# A nanobody against a YCII-related domain-containing protein

The surface this nanobody covers combines a helical stretch with a neighbouring patch of strands and loops, and offers a mix of greasy side chains, charged groups and exposed backbone. It belongs to a bacterial YCII-related domain-containing protein.

Target sequence: MKYGFLLLLAVFFFNSGFAQTKKEKTFKDGDYVMKQYYFVMLTKGARRHEITDTAIINKIQAGHLANIDRLAKEGKILVAGPFGDNGDWRGIFIFDCETQEEVEKLLQSDPAIAAGRLAYEIHPWWTAKNAVFK

Starting nanobody: QVQLQESGGGLVQAGGSLRLSCAKSGRSFVTFVMGWFRQAPGKEREFVAAIKVPDDSTNYADSVKGRFTILRDKGMNTAYLQMNSLEPEDTAVYYCAAATNFGYGESDMAFWGQGTQVTVSS

Here is the predicted structure of the unmutated complex.
């Protein structure tokens, strides 16, 4: 009974630690601070070939770019860019979000995803905090 | 609020020439391909020409090879279609399009212009 109570408190403590509203997941690796971001692979959506009306495509694509710009200004998307080849893989995003559920919600606000012109995969992705390309 | 705007369409006699322009305006986006498509009345939209950056490689429909030339400005903000030796069969609405990947198929295009009419009279 007494030790069972301590085990329940320990479980609650660990659950509270994982359920906390922490802004970011980090750890030190030598002189580096490593941080988890979210990598998003954008792929061709299932309805891409069905959407052929140019006015509709233009509206979807304008909304797609506007959503990227908004999310970048909010600090949610850090990197966005297309692939330079021509295949099913269309581009990537790097998100700075606390949870995968937040990334999923933000992606659903993209009209190209909502229309099925693009699809996506979400992967937790670790690199040096504030890494830059030189 | 990205826009592609065609200009330079109109009426021309067979054997004549026209130069179409497509200006990209509004929010900047990466463009690897600019291209031209056309649609004659009662026909499906068909590929005409495309130009790719950075090497300026080009592709043409067989029906326009040797008569049409696609060009661009250095910034990929404007594409041109020089159309020489025009024939009545070239009569169509001509559409500019831009792709964010290296594809030049109809489904590869990210943005489209509104179209400009070209009419070739005999």
């Amino acid at each position: 009974m007494k030790y069972g109570f301590l085990l329940l408190l320990a479980v609650f403590f660990f659950n509270s630690g994982f359920a906390q509203t922490k802004k970011e997941k980090t750890f030190k690796d030598g002189d580096y601070v490593m941080k988890q971001y979210y990598f998003v692979m954008l792929t061709k959506g299932a309805r891409r070939h069905e959407i052929t009306d140019t006015a509709i495509i233009n509206k979807i694509q304008a909304g797609h770019l506007a959503n990227i710009d908004r999310l970048a200004k909010e600090g949610k998307i850090l990197v966005a860019g297309p692939f330079g080849d021509n295949g099913d893989w269309r581009g990537i995003f790097i998100f700075d979000c606390e949870t995968q559920e937040e990334v999923e919600k933000l992606l659903q606000s993209d009209p190209a995803i909502a229309a099925g012109r693009l699809a996506y995969e979400i992967h937790p992705w670790w690199t040096a905090k504030n890494a830059v390309f030189k | 609020q990205v826009q592609l705007q065609e200009s330079g369409g109109g009426l021309v006699q067979a054997g004549g020439s026209l130069r179409l322009s497509c200006a990209k305006s509004g929010r900047s986006f990466v463009t690897f391909v600019m291209g031209w498509f056309r649609q004659a009345p009662g026909k499906e939209r068909e590929f005409v020409a495309a130009i790719k950056v950075p090497d300026d490689s080009t592709n043409y429909a067989d029906s326009v090879k040797g008569r049409f030339t696609i060009l661009r400005d250095k910034g990929m903000n404007t594409a041109y279609l020089q159309m020489n030796s025009l024939e009545p069969e070239d009569t169509a609405v001509y559409y500019c399009a831009a792709a964010t990947n290296f594809g030049y198929g109809e489904s590869d295009m990210a943005f489209w212009g509104q179209g400009t009419q070209v009419t070739v009279s005999s």

All structures here are modelled, so every effect on binding is a prediction, not a measurement. Residues are numbered sequentially along each chain, without an antibody numbering scheme.

The nanobody starts with most of its contacts in CDR3, supported by CDR1 and the framework. Each variant carries one substitution in the nanobody and is compared with the template, the best design up to that point.

## CDR3 near the target's R90

Q: The nanobody's N101 hydrogen-bonds to the backbone of target F83 and R90, and also bonds to and rests against the R90 side chain. Is N101Q a predicted gain, a loss, or neutral?

A: A loss, and the variant cannot be placed reliably on the target. Glutamine keeps the amide but holds it one carbon farther out, probably too far for these backbone partners.

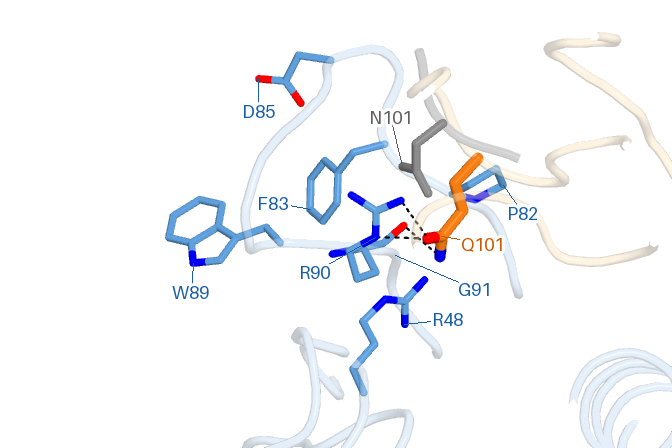
N101Q near target F83 and R90, with the old side chain gray, the new one orange and target residues blue. These views use one predicted model apiece and draw its polar contacts as dashes; the discussion ignores those that don't recur across predictions.

Q: The nanobody's G103 only grazes target N86. Is G103Q expected to improve binding, or is it a liability?

A: Neither, so the template stays. Q103 lies against N86 and hydrogen-bonds to target R90 and the G87 backbone. However, the nanobody's N101 loses its bonds to the F83 and R90 backbone and its packing on R90. Gains and losses appear to cancel.

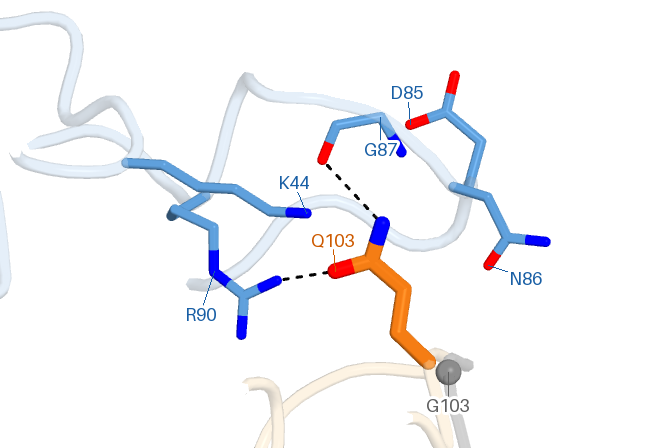
G103Q with target N86, G87 and R90.

Q: Suppose I am considering ordering N101R, which replaces the asparagine bonded to target F83 and R90. Is it predicted to bind better or worse than the template?

A: Worse, with no dependable binding mode. Arginine is probably too long for the spot, and it would bring a positive charge close to R90.

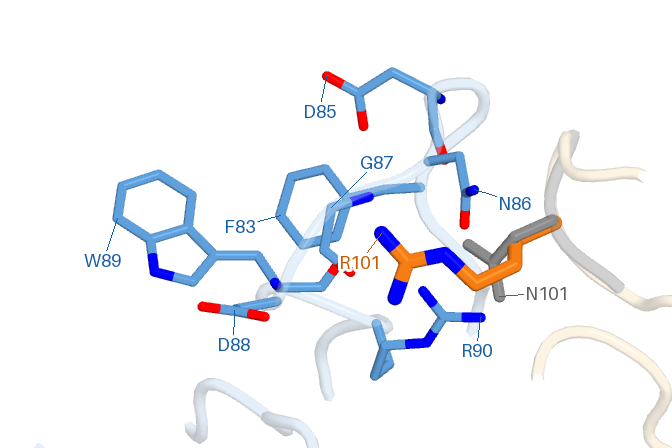
N101R laid onto the earlier design's pose, near target F83, D85 and R90.

## CDR3 along the target's helices

Q: The nanobody's F111 lies across target N58, Q61, A62 and L65. If the template acquires F111Y, which way does predicted binding move?

A: Downward, most likely, and the position of the nanobody becomes uncertain. The added hydroxyl may crowd the helix, or be buried without a hydrogen-bond partner.

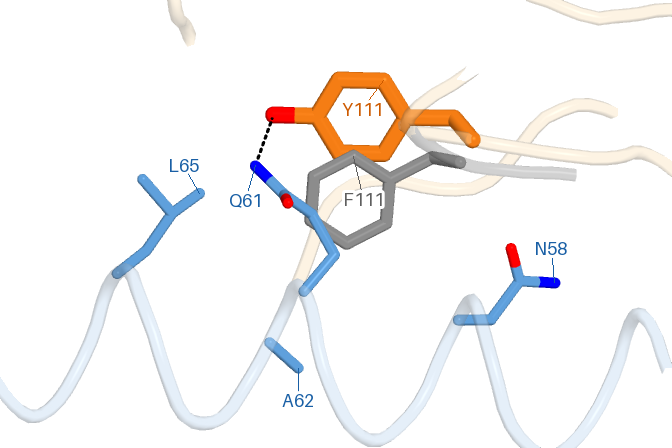
F111Y with target N58, Q61, A62 and L65.

Q: The nanobody's small A110 sits against target Q61. Going by the prediction, is A110M one to keep or toss?

A: Toss, since modelled binding worsens and no clear complex emerges. A long, greasy side chain seems a poor match for the polar surroundings of target Q61 and R117.

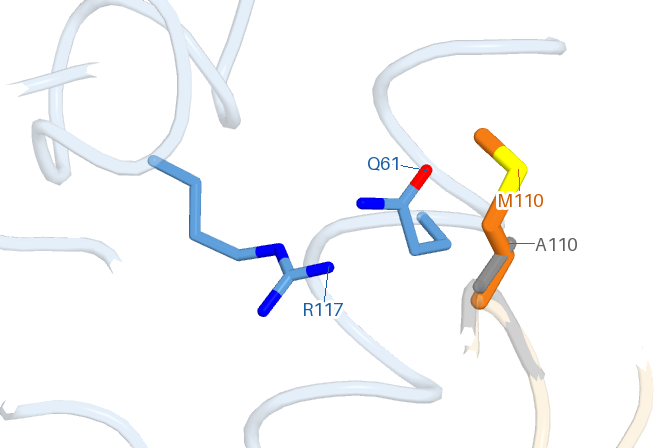
A110M with target Q61 and R117.

Q: The nanobody's S107 hydrogen-bonds through its backbone to target R48. What is the best estimate for S107A: does it strengthen, weaken or preserve binding?

A: It weakens binding, by this estimate, and leaves the docking in doubt. Alanine could make the same backbone bond, so that contact does not explain the result. The serine hydroxyl may help hold the loop in shape.

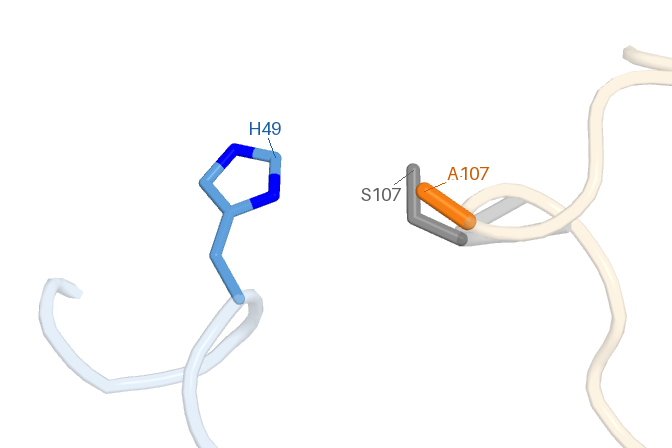
S107A beside target H49.

Q: F111A removes the nanobody ring that covers target N58, Q61, A62 and L65. Does the model label it gain, loss or neutral?

A: Loss, with no trustworthy placement. A methyl group presumably leaves much of that helix face uncovered. Together with the tyrosine result, this suggests the site suits a large, wholly nonpolar side chain.

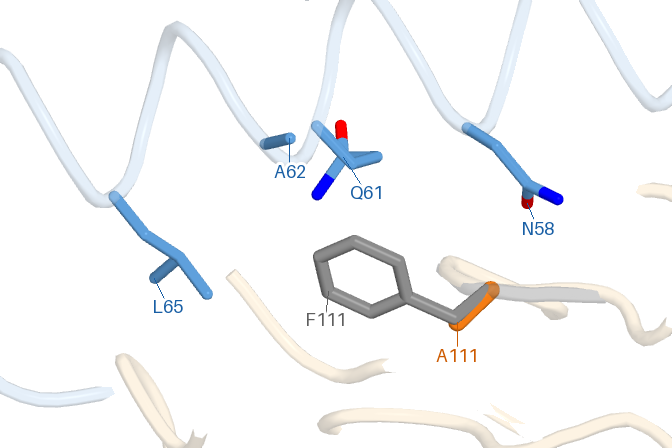
F111A laid onto the earlier design's pose, with target N58, Q61, A62 and L65.

## CDR3 from R90 across to Q61

Q: N101H puts a ring in place of the nanobody amide that bonds to target F83 and R90. Is that a predicted improvement or a liability?

A: A liability, and the model settles on no convincing arrangement. Histidine can donate and accept hydrogen bonds, but its bulk and geometry differ. Glutamine, arginine and histidine are all larger than asparagine, which points to a tight fit here.

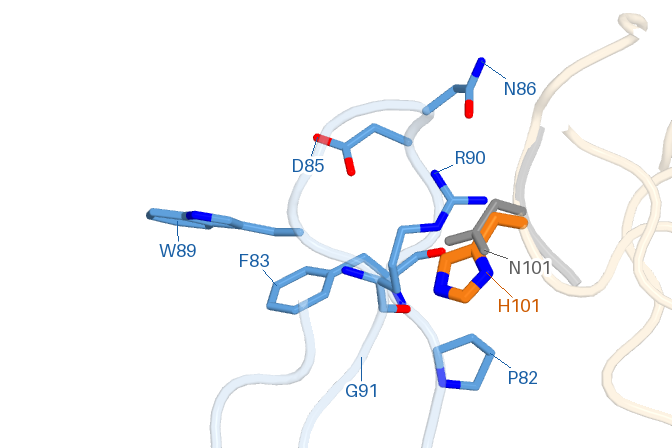
N101H laid onto the earlier design's pose, near target P82, F83 and R90.

Q: Suppose I might order A110D, changing the alanine that touches target Q61. Should I expect better or worse binding than from the template?

A: Better, in the prediction, and A110D joins the template. D110 still touches Q61 and forms salt bridges with target R48 and R117. Its short, negative side chain complements these arginines, which likely outweighs the nanobody's F111 losing contact with target A62.

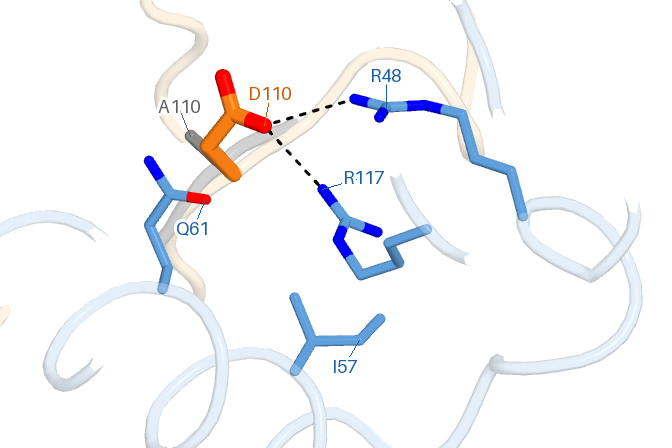
A110D with target R48, I57, Q61 and R117.

Q: The nanobody's T100 merely brushes target P82 and F83. If the template takes on T100Q, where does modelled binding go?

A: Upward, most likely, so T100Q is carried forward alongside A110D. Q100 hydrogen-bonds to target Q61. The longer side chain apparently reaches a polar partner that threonine cannot, with little to give up in exchange.

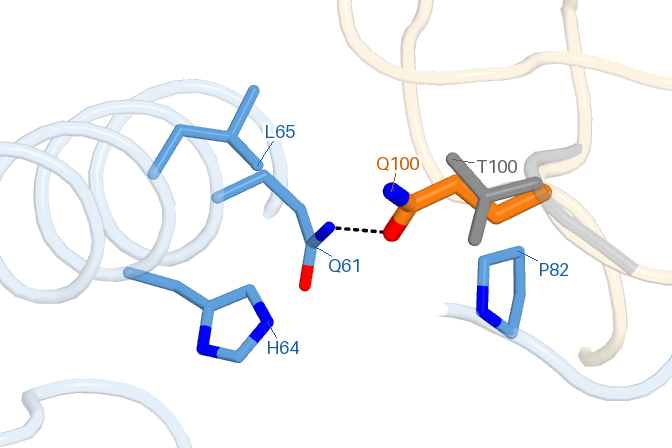
T100Q with target Q61, H64, L65 and P82.

Q: The nanobody's D110 pairs with target R48 and R117 and touches Q61. For predicted binding, is D110P a keep or a toss?

A: Toss, because computed binding falls sharply and no reliable complex is found. Proline removes the charge and restricts the backbone, and either change could unsettle this part of CDR3.

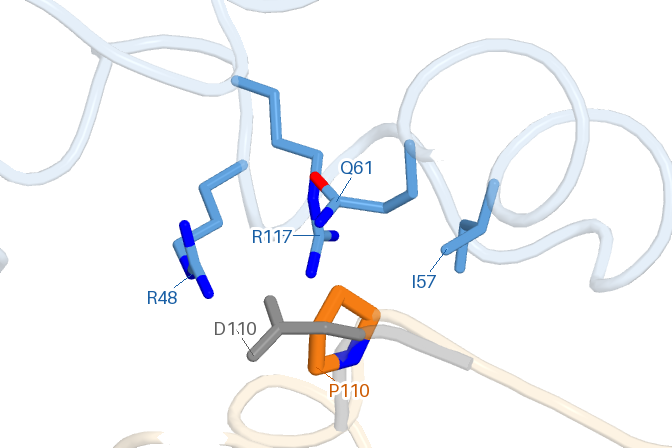
D110P laid onto the earlier design's pose, with target R48, I57, Q61 and R117.

Q: D110T swaps that same aspartate, the partner of target R48, R117 and Q61, for threonine. Is it estimated to strengthen, weaken or preserve binding?

A: It weakens binding greatly, by this estimate. T110 keeps the Q61 contact but loses the salt bridges. Elsewhere, the nanobody's F32 meets target P82, its D108 pairs with target R90, and its F111 gains contact with target N58, while its F102 loses a backbone bond to target D85. The new contacts do not compensate, which suggests that the negative charge is what matters at position 110.

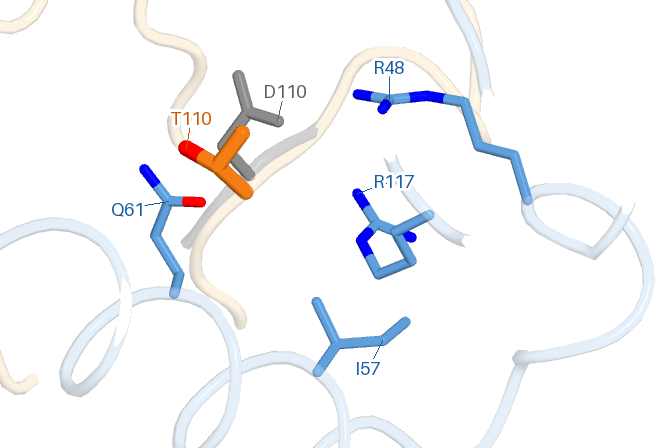
D110T with target R48, I57, Q61 and R117.

## The edge at the target's K44 and N86

Q: In the current template, the nanobody's D108 forms a salt bridge with target K44. Is D108S a computed gain, a loss, or neutral?

A: A large loss. S108 makes only glancing contact with target R48, N86 and R90. A neutral serine cannot replace the ion pair, and with K44, R48 and R90 all nearby, the site probably favors an acid.

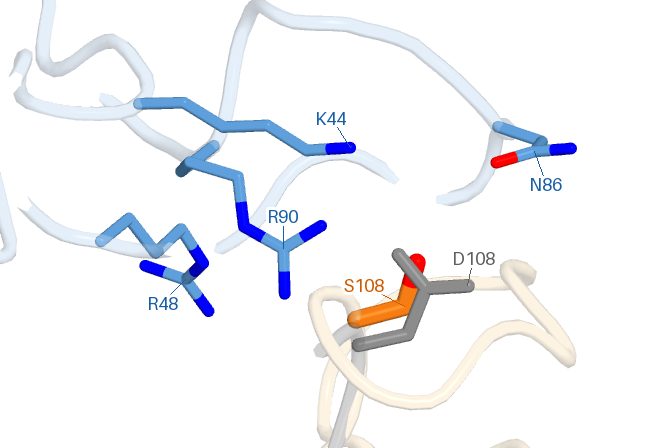
D108S with target K44, R48, N86 and R90.

Q: The nanobody's G103 is only just in contact with target N86. Does G103Y improve predicted binding, or is it a liability?

A: It is a serious liability, and the nanobody has no well-defined position. Glutamine is tolerated here, so glycine is not essential. The rigid, bulky tyrosine ring is probably harder to accommodate than a flexible chain.

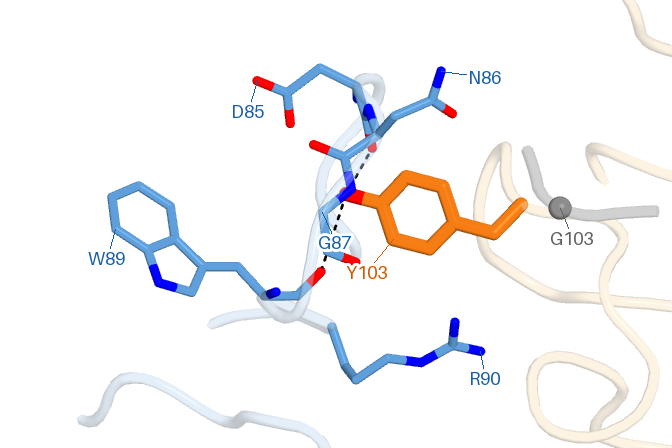
G103Y near target D85, N86, G87 and R90.

## The target's loop at G84 and D85

Q: The nanobody's F102 rests on target G84 and D85, and its backbone hydrogen-bonds to that of D85. If I order F102S, is it expected to bind better or worse than the template?

A: Better, and F102S enters the template. S102 keeps the packing and backbone bond with D85 and adds a hydrogen bond to the G84 backbone. This loop offers polar groups and little greasy surface, so a small hydroxyl plausibly suits it better than a ring.

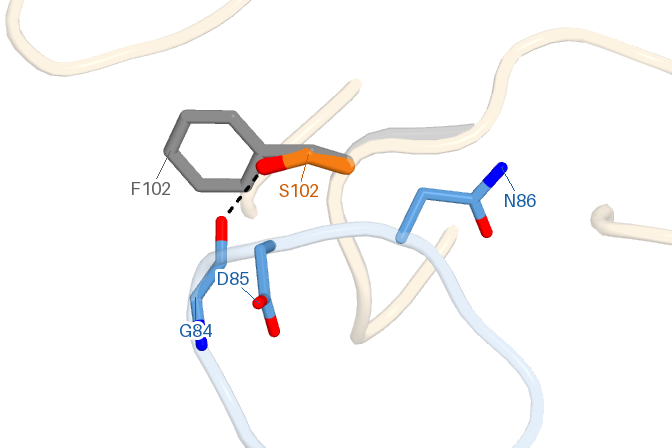
F102S with target G84, D85 and N86.

Q: In CDR1, the nanobody's F32 lies against target G84. Were the template to acquire F32Y, which way would predicted binding move?

A: Probably nowhere, and the substitution is not kept. Y32 lies against G84 just as phenylalanine does, so the hydroxyl seems to add nothing. The nanobody's F29 loses contact with target L65, and its Q100 loses the bond to target Q61, with no clear effect on the outcome.

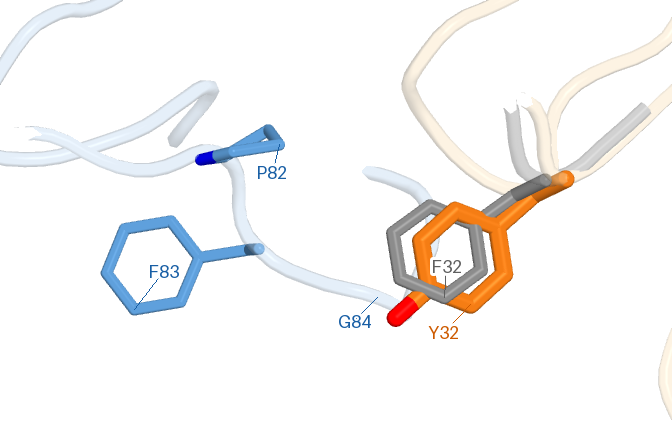
F32Y with target P82, F83 and G84.

## The assembled interface

The best design combines A110D, T100Q and F102S. It is predicted to bind far better than the starting nanobody, and its modelled interface is well defined.

Final nanobody: QVQLQESGGGLVQAGGSLRLSCAKSGRSFVTFVMGWFRQAPGKEREFVAAIKVPDDSTNYADSVKGRFTILRDKGMNTAYLQMNSLEPEDTAVYYCAAAQNSGYGESDMDFWGQGTQVTVSS

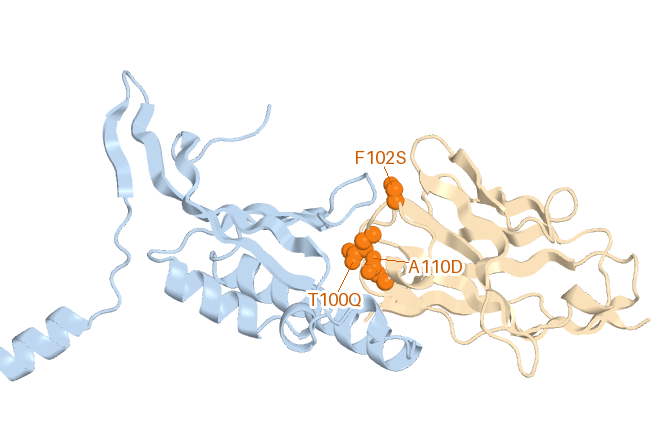
The whole final complex, with the target pale blue, the nanobody pale orange and the side chains that differ from the start as orange spheres.

## What this target wants

The predictions favor acids facing the target's basic residues: nanobody D110 against R48 and R117, and nanobody D108 against K44. They also favor polar side chains of the right length. The nanobody's N101 fits target F83 and R90, its S102 meets the G84 and D85 backbone, and its Q100 reaches target Q61. Serine is preferred over alanine at nanobody position 107, which sits by target R48 and H49.

On the helical face, the models favor phenylalanine at nanobody position 111, over target Q61 and L65. Other contacts are present but untested: the nanobody's R27 and F29 cover target L65, with R27 also pairing with D69, while its V30 meets P82, its M109 backbone bonds to R117, and its W112 lies on T54 and I57.

The predictions argue against enlarging N101, neutralizing D108 or D110, placing methionine at 110, shrinking F111 or giving it a hydroxyl, and putting tyrosine at 103. They also favor additions that leave existing bonds intact, since new contacts that displace those of N101 bring no expected gain.